# Side-chain swaps in a minibinder against a phage connector protein

The target is the phage gp6-like head-tail connector protein from Sphingomonas.

Target sequence: MPTLTLELVKAFLRYDADNEDQDDTLNLALQAGVQWVEQYTGRTIAGADPETVPAPLLHGVLLYAGAFDRLRDGEAATSLAPAMVVCDPYRRTLV

Starting binder: SMLKILKGLLASAQSAHALMTRKHKALVKAGSSKRDIQDALDLVDKNQGYIDTFKELIAEEKAQ

Backbone model:
């Protein structure tokens, strides 16, 4: 299951599947995306089968991972807007 | 399956694209700042790119 998600991130960001040079960095970006989605929505998705994760949340993980990969030149707040858009419907209601 | 995941991601990108298109139009109508209008338009463009990417990945997955 982690290998499938890494392959998805590489394809999404247009890395060659056989190019393993960025695997450690991409795994870090993926982990950061999962943690961000959990904090933003209040939901637990770490360790879940990707097929069981609601697609908008998985999309948010990919968007955050992409923003993380490009953070070296941009501002994080602007880069997170796409991930917020797809995750907003899944946020738990605050009291 | 990867195909099922990709189809869900495509639907998510299409929904986000539609949402940001509506927000862009609303910001223009409200006379919002150029920065806010451009930020919304940039998100429309980004979501179109995601749609294109997921369609390509779906096609590649079907071709095996």
């Amino acid at each position: 299951m982690p290998t499938l998600t890494l392959e998805l991130v590489k394809a999404f960001l247009r890395y060659d599947a056989d190019n393993e040079d960025q695997d450690d960095t991409l795994n870090l970006a993926l982990q950061a995306g999962v943690q961000w989605v959990e904090q933003y929505t209040g939901r637990t998705i770490a360790g879940a089968d990707p097929e069981t994760v609601p697609a908008p949340l998985l999309h948010g993980v990919l968007l955050y991972a992409g923003a993380f990969d490009r953070l070296r030149d941009g501002e994080a707040a602007t880069s997170l807007a796409p991930a917020m858009v797809v995750c907003d419907p899944y946020r738990r209601t605050l009291v | 399956s990867m195909l099922k995941i990709l189809k869900g991601l495509l639907a998510s990108a299409q929904s986000a694209h539609a949402l940001m298109t509506r927000k862009h139009k609303a910001l223009v109508k409200a006379g919002s700042s150029k920065r806010d209008i451009q930020d919304a338009l940039d998100l429309v463009d980004k979501n179109q790119g995601y749609i294109d990417t997921f369609k390509e990945l779906i096609a590649e997955e079907k071709a095996q």

All structures and binding outcomes here are computer predictions, not measurements.

## Round 1: threonine 53 to glutamine, phenylalanine 54 to leucine

Problem: What follows from changing these neighbors in the binder's second helix?

Solution: Predicted binding is much weaker, and no reliable pose emerges. In the parent sequence, Phe54 rests against target Phe12 and His59, while Thr53 only grazes target Ala11 and Phe12. Losing the aromatic ring plausibly costs more, though the swaps are not separated.

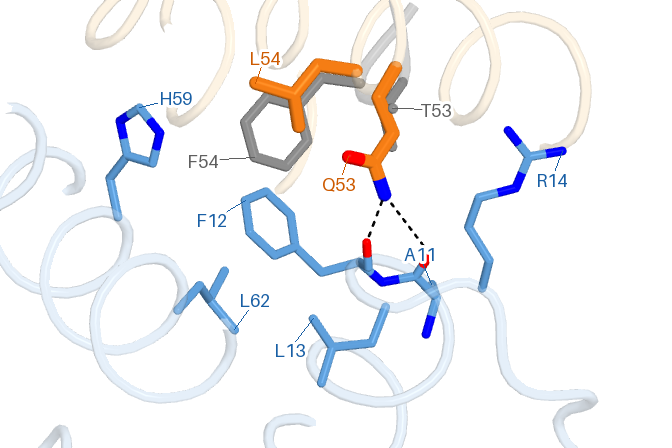
Threonine 53 to glutamine and phenylalanine 54 to leucine near target Phe12 and His59, with old side chains gray, new ones orange and target residues blue. In every panel, a dashed line is a polar contact in that particular model; a bond that most other predictions lack is treated as absent in the text.

## Round 2: serine 12 to isoleucine, leucine 19 to tryptophan

Problem: How does the binder fare with these larger side chains in its first helix?

Solution: It is predicted to bind far more weakly, with its placement uncertain. The parent's Ser12 hydrogen-bonds to target His59, and Leu19 brushes target Val85. Isoleucine cannot make that bond, and either larger residue might crowd the interface.

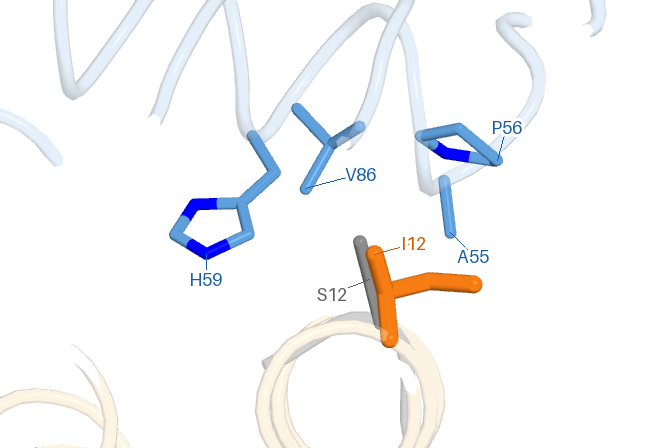
Serine 12 to isoleucine, with target Ala55, Pro56, His59 and Val86.

## Round 3: lysine 4 to arginine, leucine 6 to isoleucine, leucine 57 to tyrosine

Problem: What do these swaps, spread over both binder helices, do together?

Solution: Predicted binding weakens sharply, leaving no trustworthy pose. The parent's Lys4 and Leu6 hardly reach target Glu51 and Leu8, respectively, but Leu57 sits against target Ala11. Tyrosine may be too bulky there, although no variant tests it alone.

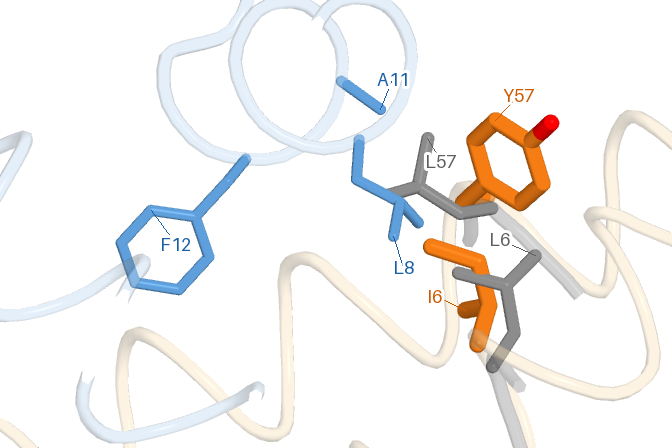
Leucine 57 to tyrosine and leucine 6 to isoleucine, with target Leu8, Ala11 and Phe12.

## Round 4: alanine 16 to lysine, lysine 46 to aspartate

Problem: The binder gains a lysine in its first helix and trades one for an acid in its second. What results?

Solution: Predicted binding is stronger, and both swaps enter the parent sequence. Their own contacts explain little: binder position 16 still only skims target Val85, and position 46 loses a faint touch on target Pro82. Elsewhere, binder Lys4 gains a salt bridge to target Glu51, Ile5 reaches target Leu8, and Leu9 exchanges target Leu62 for Ala55. Binder Ser12 loses its hydrogen bond and Leu43 leaves target Pro82, suggesting a small resettling.

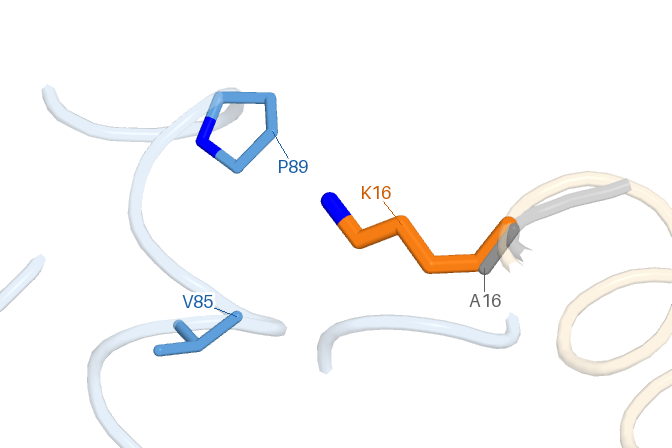
Alanine 16 to lysine near target Val85 and Pro89, with the old binder laid onto the new pose.

## Round 5: leucine 6 to lysine, phenylalanine 54 to isoleucine, glutamate 60 to aspartate

Problem: How does the new parent respond to one swap in the first helix and two in the second?

Solution: Much weaker binding is predicted, without a dependable pose. The swaps remove the binder ring lying on target Phe12 and His59, shorten the acid paired with target Arg14, and put a charge near target Leu8. Any of these could contribute.

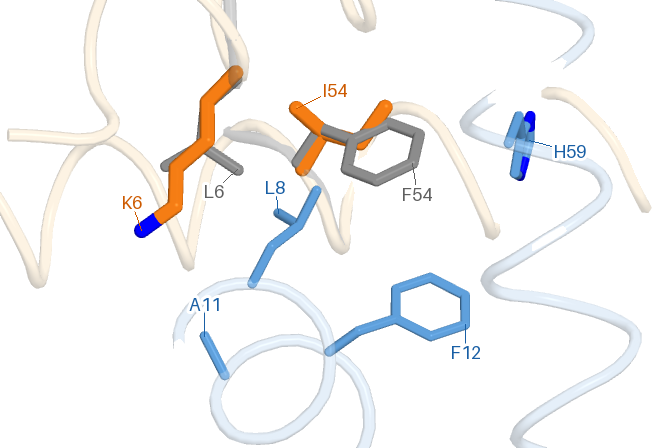
Phenylalanine 54 to isoleucine and leucine 6 to lysine, laid onto the parent's pose beside target Leu8, Phe12 and His59.

## Round 6: isoleucine 5 to tryptophan, glutamate 56 to tryptophan

Problem: What does a tryptophan in each binder helix do?

Solution: Predicted binding becomes far weaker, and the complex is left uncertain. The parent's Ile5 nestles among target Leu4, Leu8, Pro50 and Glu51, whereas Glu56 scarcely meets target Arg14. The site around binder position 5 probably fits a compact aliphatic side chain better than a double ring.

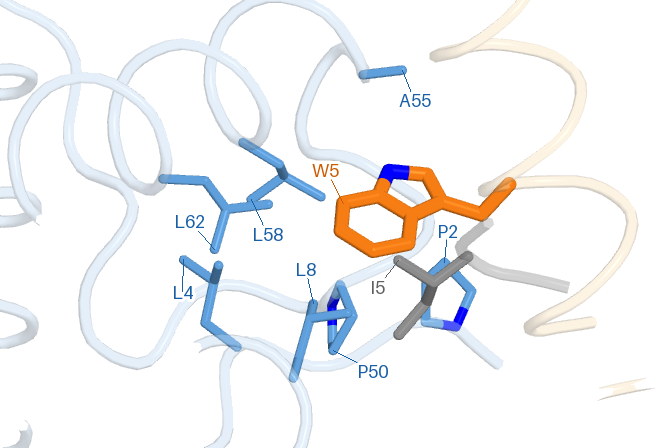
Isoleucine 5 to tryptophan, with target Leu4, Leu8, Pro50 and Leu58.

## Round 7: lysine 4 to arginine, lysine 7 to glutamine, alanine 11 to valine

Problem: What is the effect of these swaps along the binder's first helix?

Solution: Predicted binding is essentially unchanged, so the parent stays. Binder Arg4 keeps the positive charge and the salt bridge to target Glu51. Binder positions 7 and 11 make no lasting contact before or after.

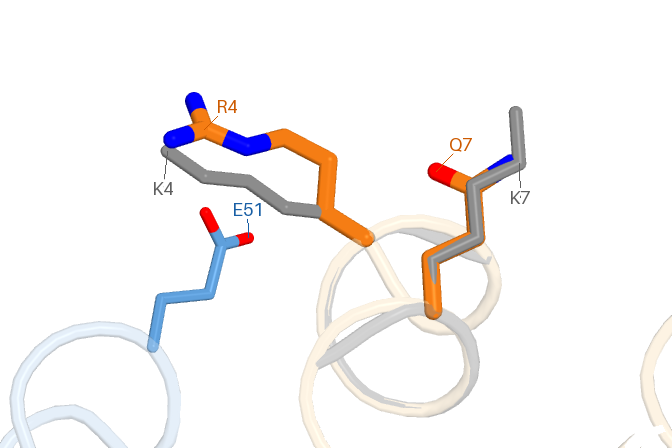
Lysine 4 to arginine and lysine 7 to glutamine, with target Glu51.

## Round 8: leucine 9 to alanine, leucine 43 to phenylalanine, glutamate 60 to glutamine

Problem: One binder leucine shrinks, another turns aromatic, and an acid is neutralized. What happens?

Solution: The variant is predicted to bind much more weakly and finds no convincing pose. The parent's Leu9 fills the space between target Leu8, Ala55, Leu58 and His59, where alanine would probably leave a cavity. Altered packing on target Val85 and the loss of a charged partner for target Arg14 may add to the cost.

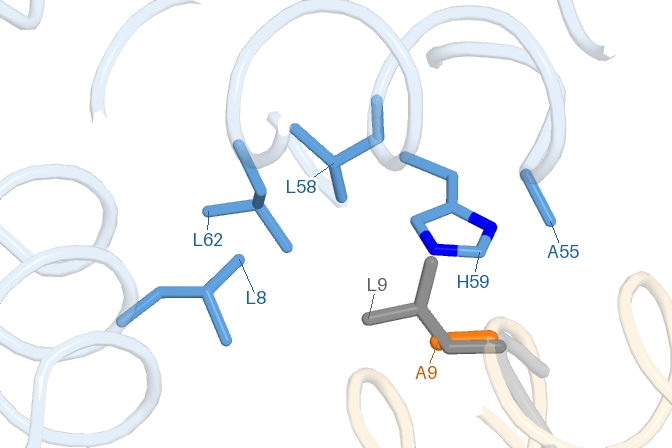
Leucine 9 to alanine, laid onto the parent's pose among target Leu8, Ala55, Leu58 and His59.

## Round 9: threonine 53 to serine, phenylalanine 54 to glutamine

Problem: What happens with this polar pair in the binder's second helix?

Solution: Predicted binding is weaker, and the binder sits differently. Both old residues lean on target Phe12; now Ser53 has no stable contact and Gln54 hydrogen-bonds to target His59. That bond apparently cannot repay the lost nonpolar packing.

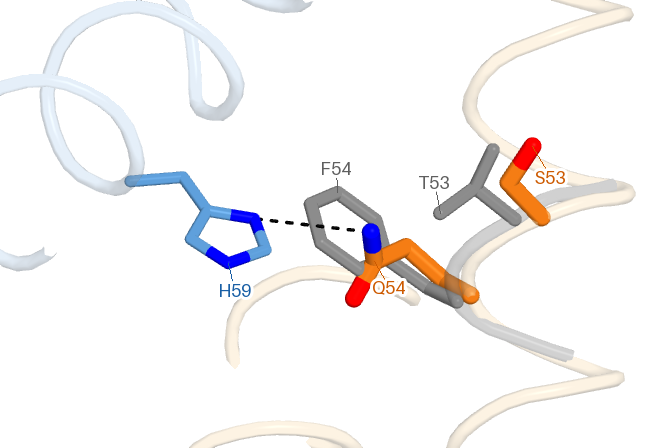
Phenylalanine 54 to glutamine and threonine 53 to serine near target His59, with the old binder laid onto the new pose.

## Round 10: isoleucine 5 to aspartate, leucine 6 to glutamine, lysine 16 to glutamine

Problem: How do these polar replacements in the first helix affect the binder?

Solution: They make predicted binding far weaker and the pose unreliable. The parent's Leu6 and Lys16 touch the target only lightly, so suspicion falls on binder Asp5. It would put a negative charge against target Leu4 and Leu8 and beside the like-charged Glu51.

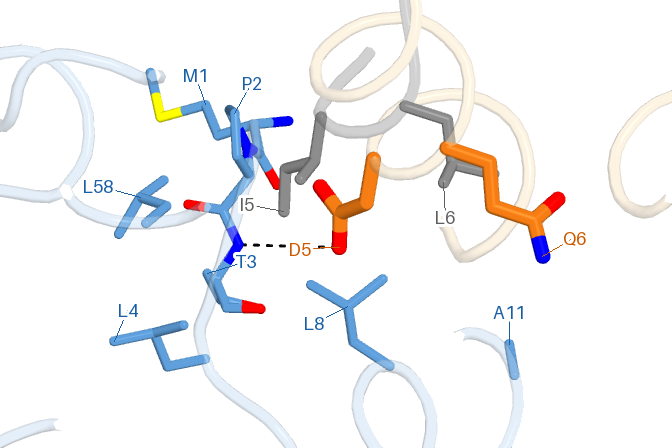
Isoleucine 5 to aspartate and leucine 6 to glutamine, with target Leu4, Leu8 and Leu58.

## Round 11: isoleucine 5 to arginine, leucine 6 to tyrosine, leucine 9 to methionine

Problem: What comes of these longer side chains early in the binder's first helix?

Solution: Binding is much weaker in the prediction, which settles on no firm arrangement. The parent's Ile5 and Leu9 together cover target Leu8. Charged arginine and flexible methionine may fit that greasy patch poorly, and the share owed to binder Tyr6 is unknown.

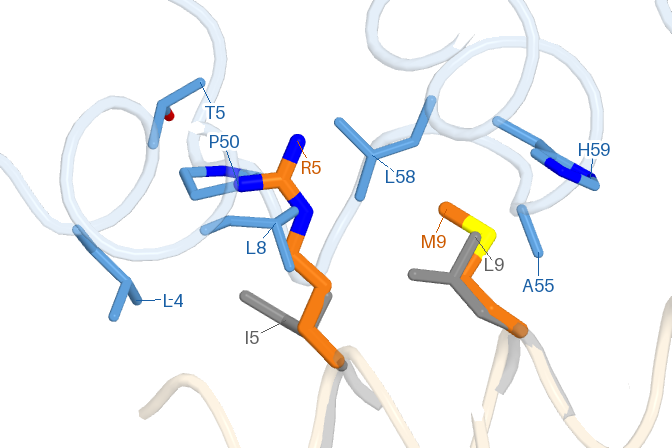
Leucine 9 to methionine and isoleucine 5 to arginine, laid onto the parent's pose near target Leu4, Leu8 and Leu58.

## Round 12: phenylalanine 54 to tyrosine, glutamate 60 to aspartate

Problem: What do two conservative swaps in the binder's second helix do?

Solution: Predicted binding is far weaker. Binder Tyr54 still lies on target Phe12 and His59, but the shorter Asp60 loses the salt bridge to target Arg14, and Thr53 slips off target Phe12. The lost bridge or a poorly accommodated hydroxyl could be responsible; the contacts do not decide.

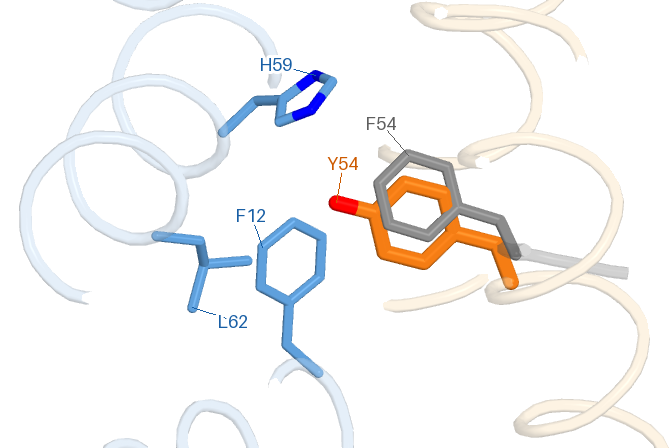
Phenylalanine 54 to tyrosine, with target Phe12, His59 and Leu62.

## Round 13: aspartate 36 to glutamate, asparagine 47 to phenylalanine

Problem: In the binder's second helix, an acid lengthens and an amide becomes a ring. With what effect?

Solution: Predicted binding is much stronger, and both swaps are carried forward. Neither old residue holds a steady contact, nor does Glu36, but Phe47 settles onto target Pro82, Val85 and Val86. Covering this nonpolar patch is the likeliest source of the gain. Binder Lys16 also closes on those valines and Ser12 on target Pro56, while Thr53 leaves target Phe12.

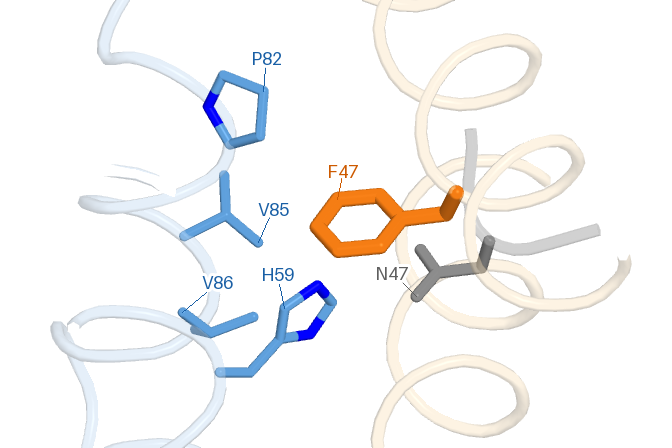
Asparagine 47 to phenylalanine, with target His59, Pro82, Val85 and Val86.

## Round 14: glycine 8 to serine, leucine 9 to proline

Problem: How does the binder take these adjacent swaps in its first helix?

Solution: Much weaker binding is expected. Binder Ser8 meets target Ala55 more fully than glycine does, but Pro9 keeps only target His59, giving up Leu8, Ala55, Leu58 and Leu62. Proline also lacks the backbone hydrogen a helix needs. New contacts, including a hydrogen bond from binder Ser12 to target His59, apparently cannot compensate.

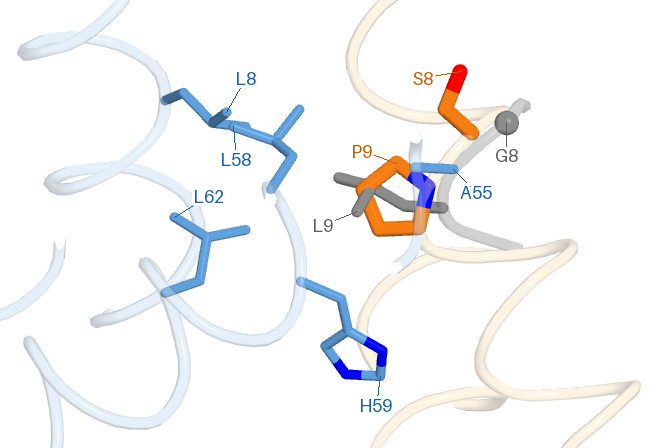
Leucine 9 to proline and glycine 8 to serine, with target Leu8, Ala55, Leu58 and His59.

## Round 15: leucine 6 to phenylalanine, glutamate 60 to histidine

Problem: What follows when a ring enters near each end of the binder?

Solution: Predicted binding holds about level, and the parent is retained. Binder Phe6 turns a glancing contact into packing on target Leu8 and Ala11, though Leu9 leaves target Leu8. Binder His60 drops the salt bridge to target Arg14, but Glu56 takes it over. Gains and losses seem to cancel.

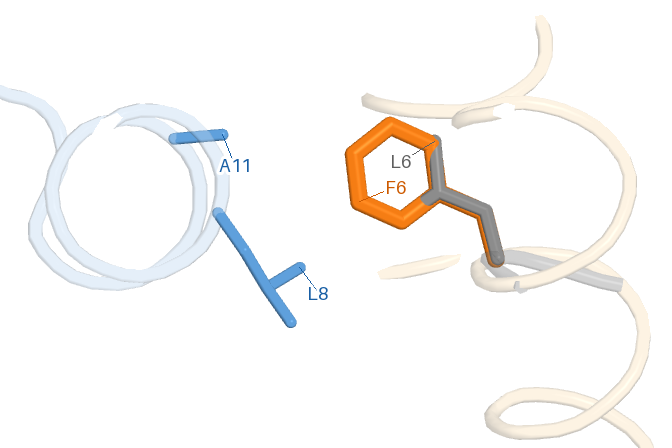
Leucine 6 to phenylalanine, with target Leu8 and Ala11.

## Round 16: leucine 6 to alanine, phenylalanine 47 to tyrosine

Problem: What if the binder's first helix loses bulk and its second gains a hydroxyl?

Solution: Predicted binding is weaker. Binder Tyr47 keeps the ring's contacts, reaches target His59 and hydrogen-bonds to the backbone of target Pro82. However, Ala6 loses its slight touch on target Leu8, binder Leu43 leaves target Val85, and target Arg14 switches from binder Glu60 to Glu56. An added hydrogen bond need not bring a net gain, and either swap may be at fault.

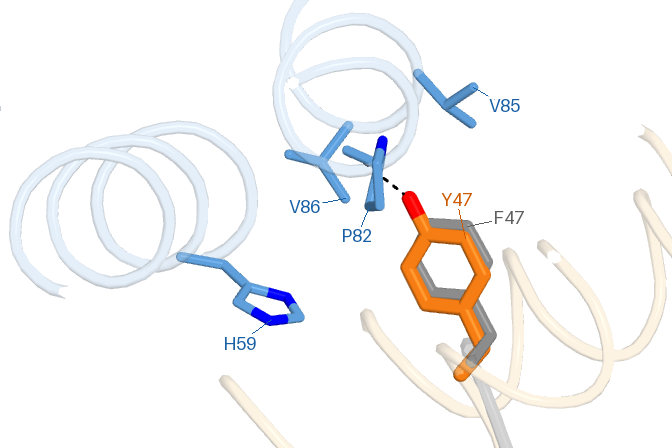
Phenylalanine 47 to tyrosine, with target His59, Pro82, Val85 and Val86.

## Round 17: lysine 4 to arginine, alanine 11 to valine, lysine 16 to phenylalanine

Problem: How does this combination in the binder's first helix compare with the parent?

Solution: Stronger binding is predicted, and all three swaps join the parent sequence. Binder Phe16 keeps lysine's contacts with target Val85 and Val86 and adds Pro56 and Pro89, nonpolar surfaces suited to a ring. Binder Arg4 turns a marginal contact with target Glu51 into a salt bridge, while Val11 stays clear. The latter two swaps were part of the neutral round 7, on an earlier parent, so Phe16 probably contributes most.

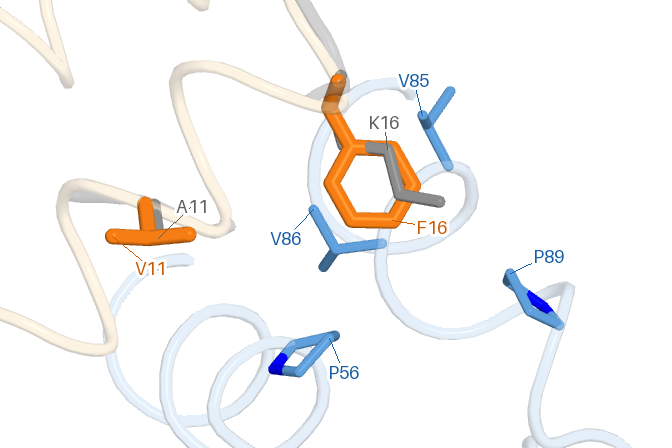
Lysine 16 to phenylalanine and alanine 11 to valine, with target Pro56, Val85, Val86 and Pro89.

## Round 18: methionine 20 to tyrosine, leucine 43 to isoleucine

Problem: What does reshaping a hydrophobic side chain in each binder helix do?

Solution: Predicted binding barely moves, and the parent stands. Binder Tyr20 rests on target Val85 as methionine does, and Ile43 keeps leucine's contacts with target Ala81, Pro82 and Val85. This edge seems tolerant of shape.

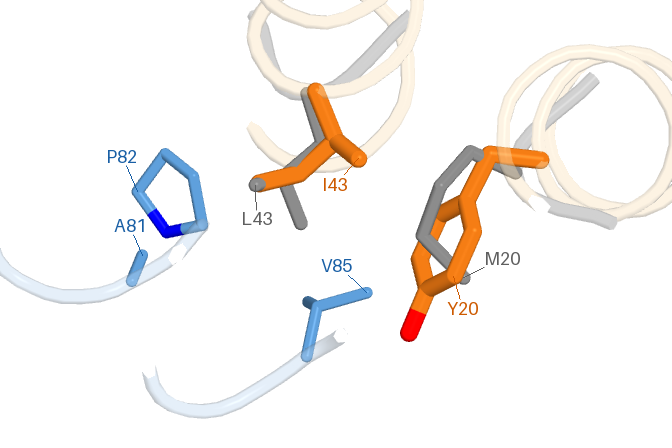
Leucine 43 to isoleucine and methionine 20 to tyrosine, with target Ala81, Pro82 and Val85.

## The resulting binder

The best design comes from round 17, with a confidently modelled interface and far stronger predicted binding than the start. It carries Arg4, Val11, Phe16, Glu36, Asp46 and Phe47.

Final binder: SMLRILKGLLVSAQSFHALMTRKHKALVKAGSSKREIQDALDLVDDFQGYIDTFKELIAEEKAQ

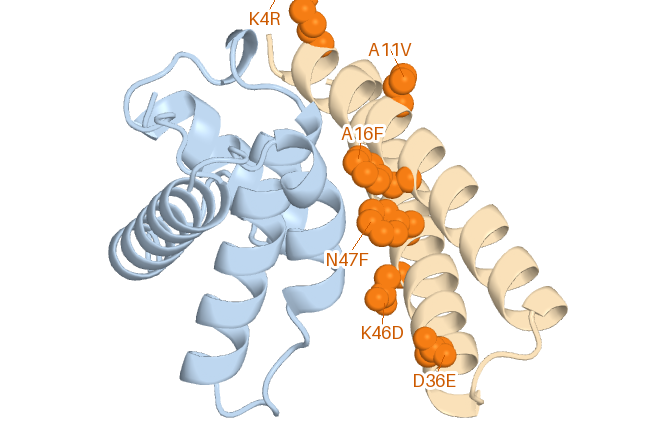
The final complex, with the target pale blue, the binder pale orange and side chains that differ from the start as orange spheres.

## What this target wants from a binder

The predictions favor covering three largely nonpolar patches. Binder Ile5 and Leu9 supply medium aliphatic side chains around target Leu4, Leu8 and Leu58. Binder Phe54 lays a ring on target Phe12 and His59, flanked by Tyr50 on target Leu63 and Leu57 on target Ala11. Binder Phe16 and Phe47 cover target Val85, Val86 and the nearby prolines, with hydrophobic support from positions 20 and 43.

At the rim, the favored design pairs a positive residue at binder position 4 with target Glu51, and a glutamate at 60 with target Arg14, a role Glu56 can take over.

The predictions argue against charge or great bulk at binder position 5, replacing Leu9 or Phe54, and trading nonpolar packing for a hydrogen bond. Because every round combines swaps, these single-position preferences remain inferences.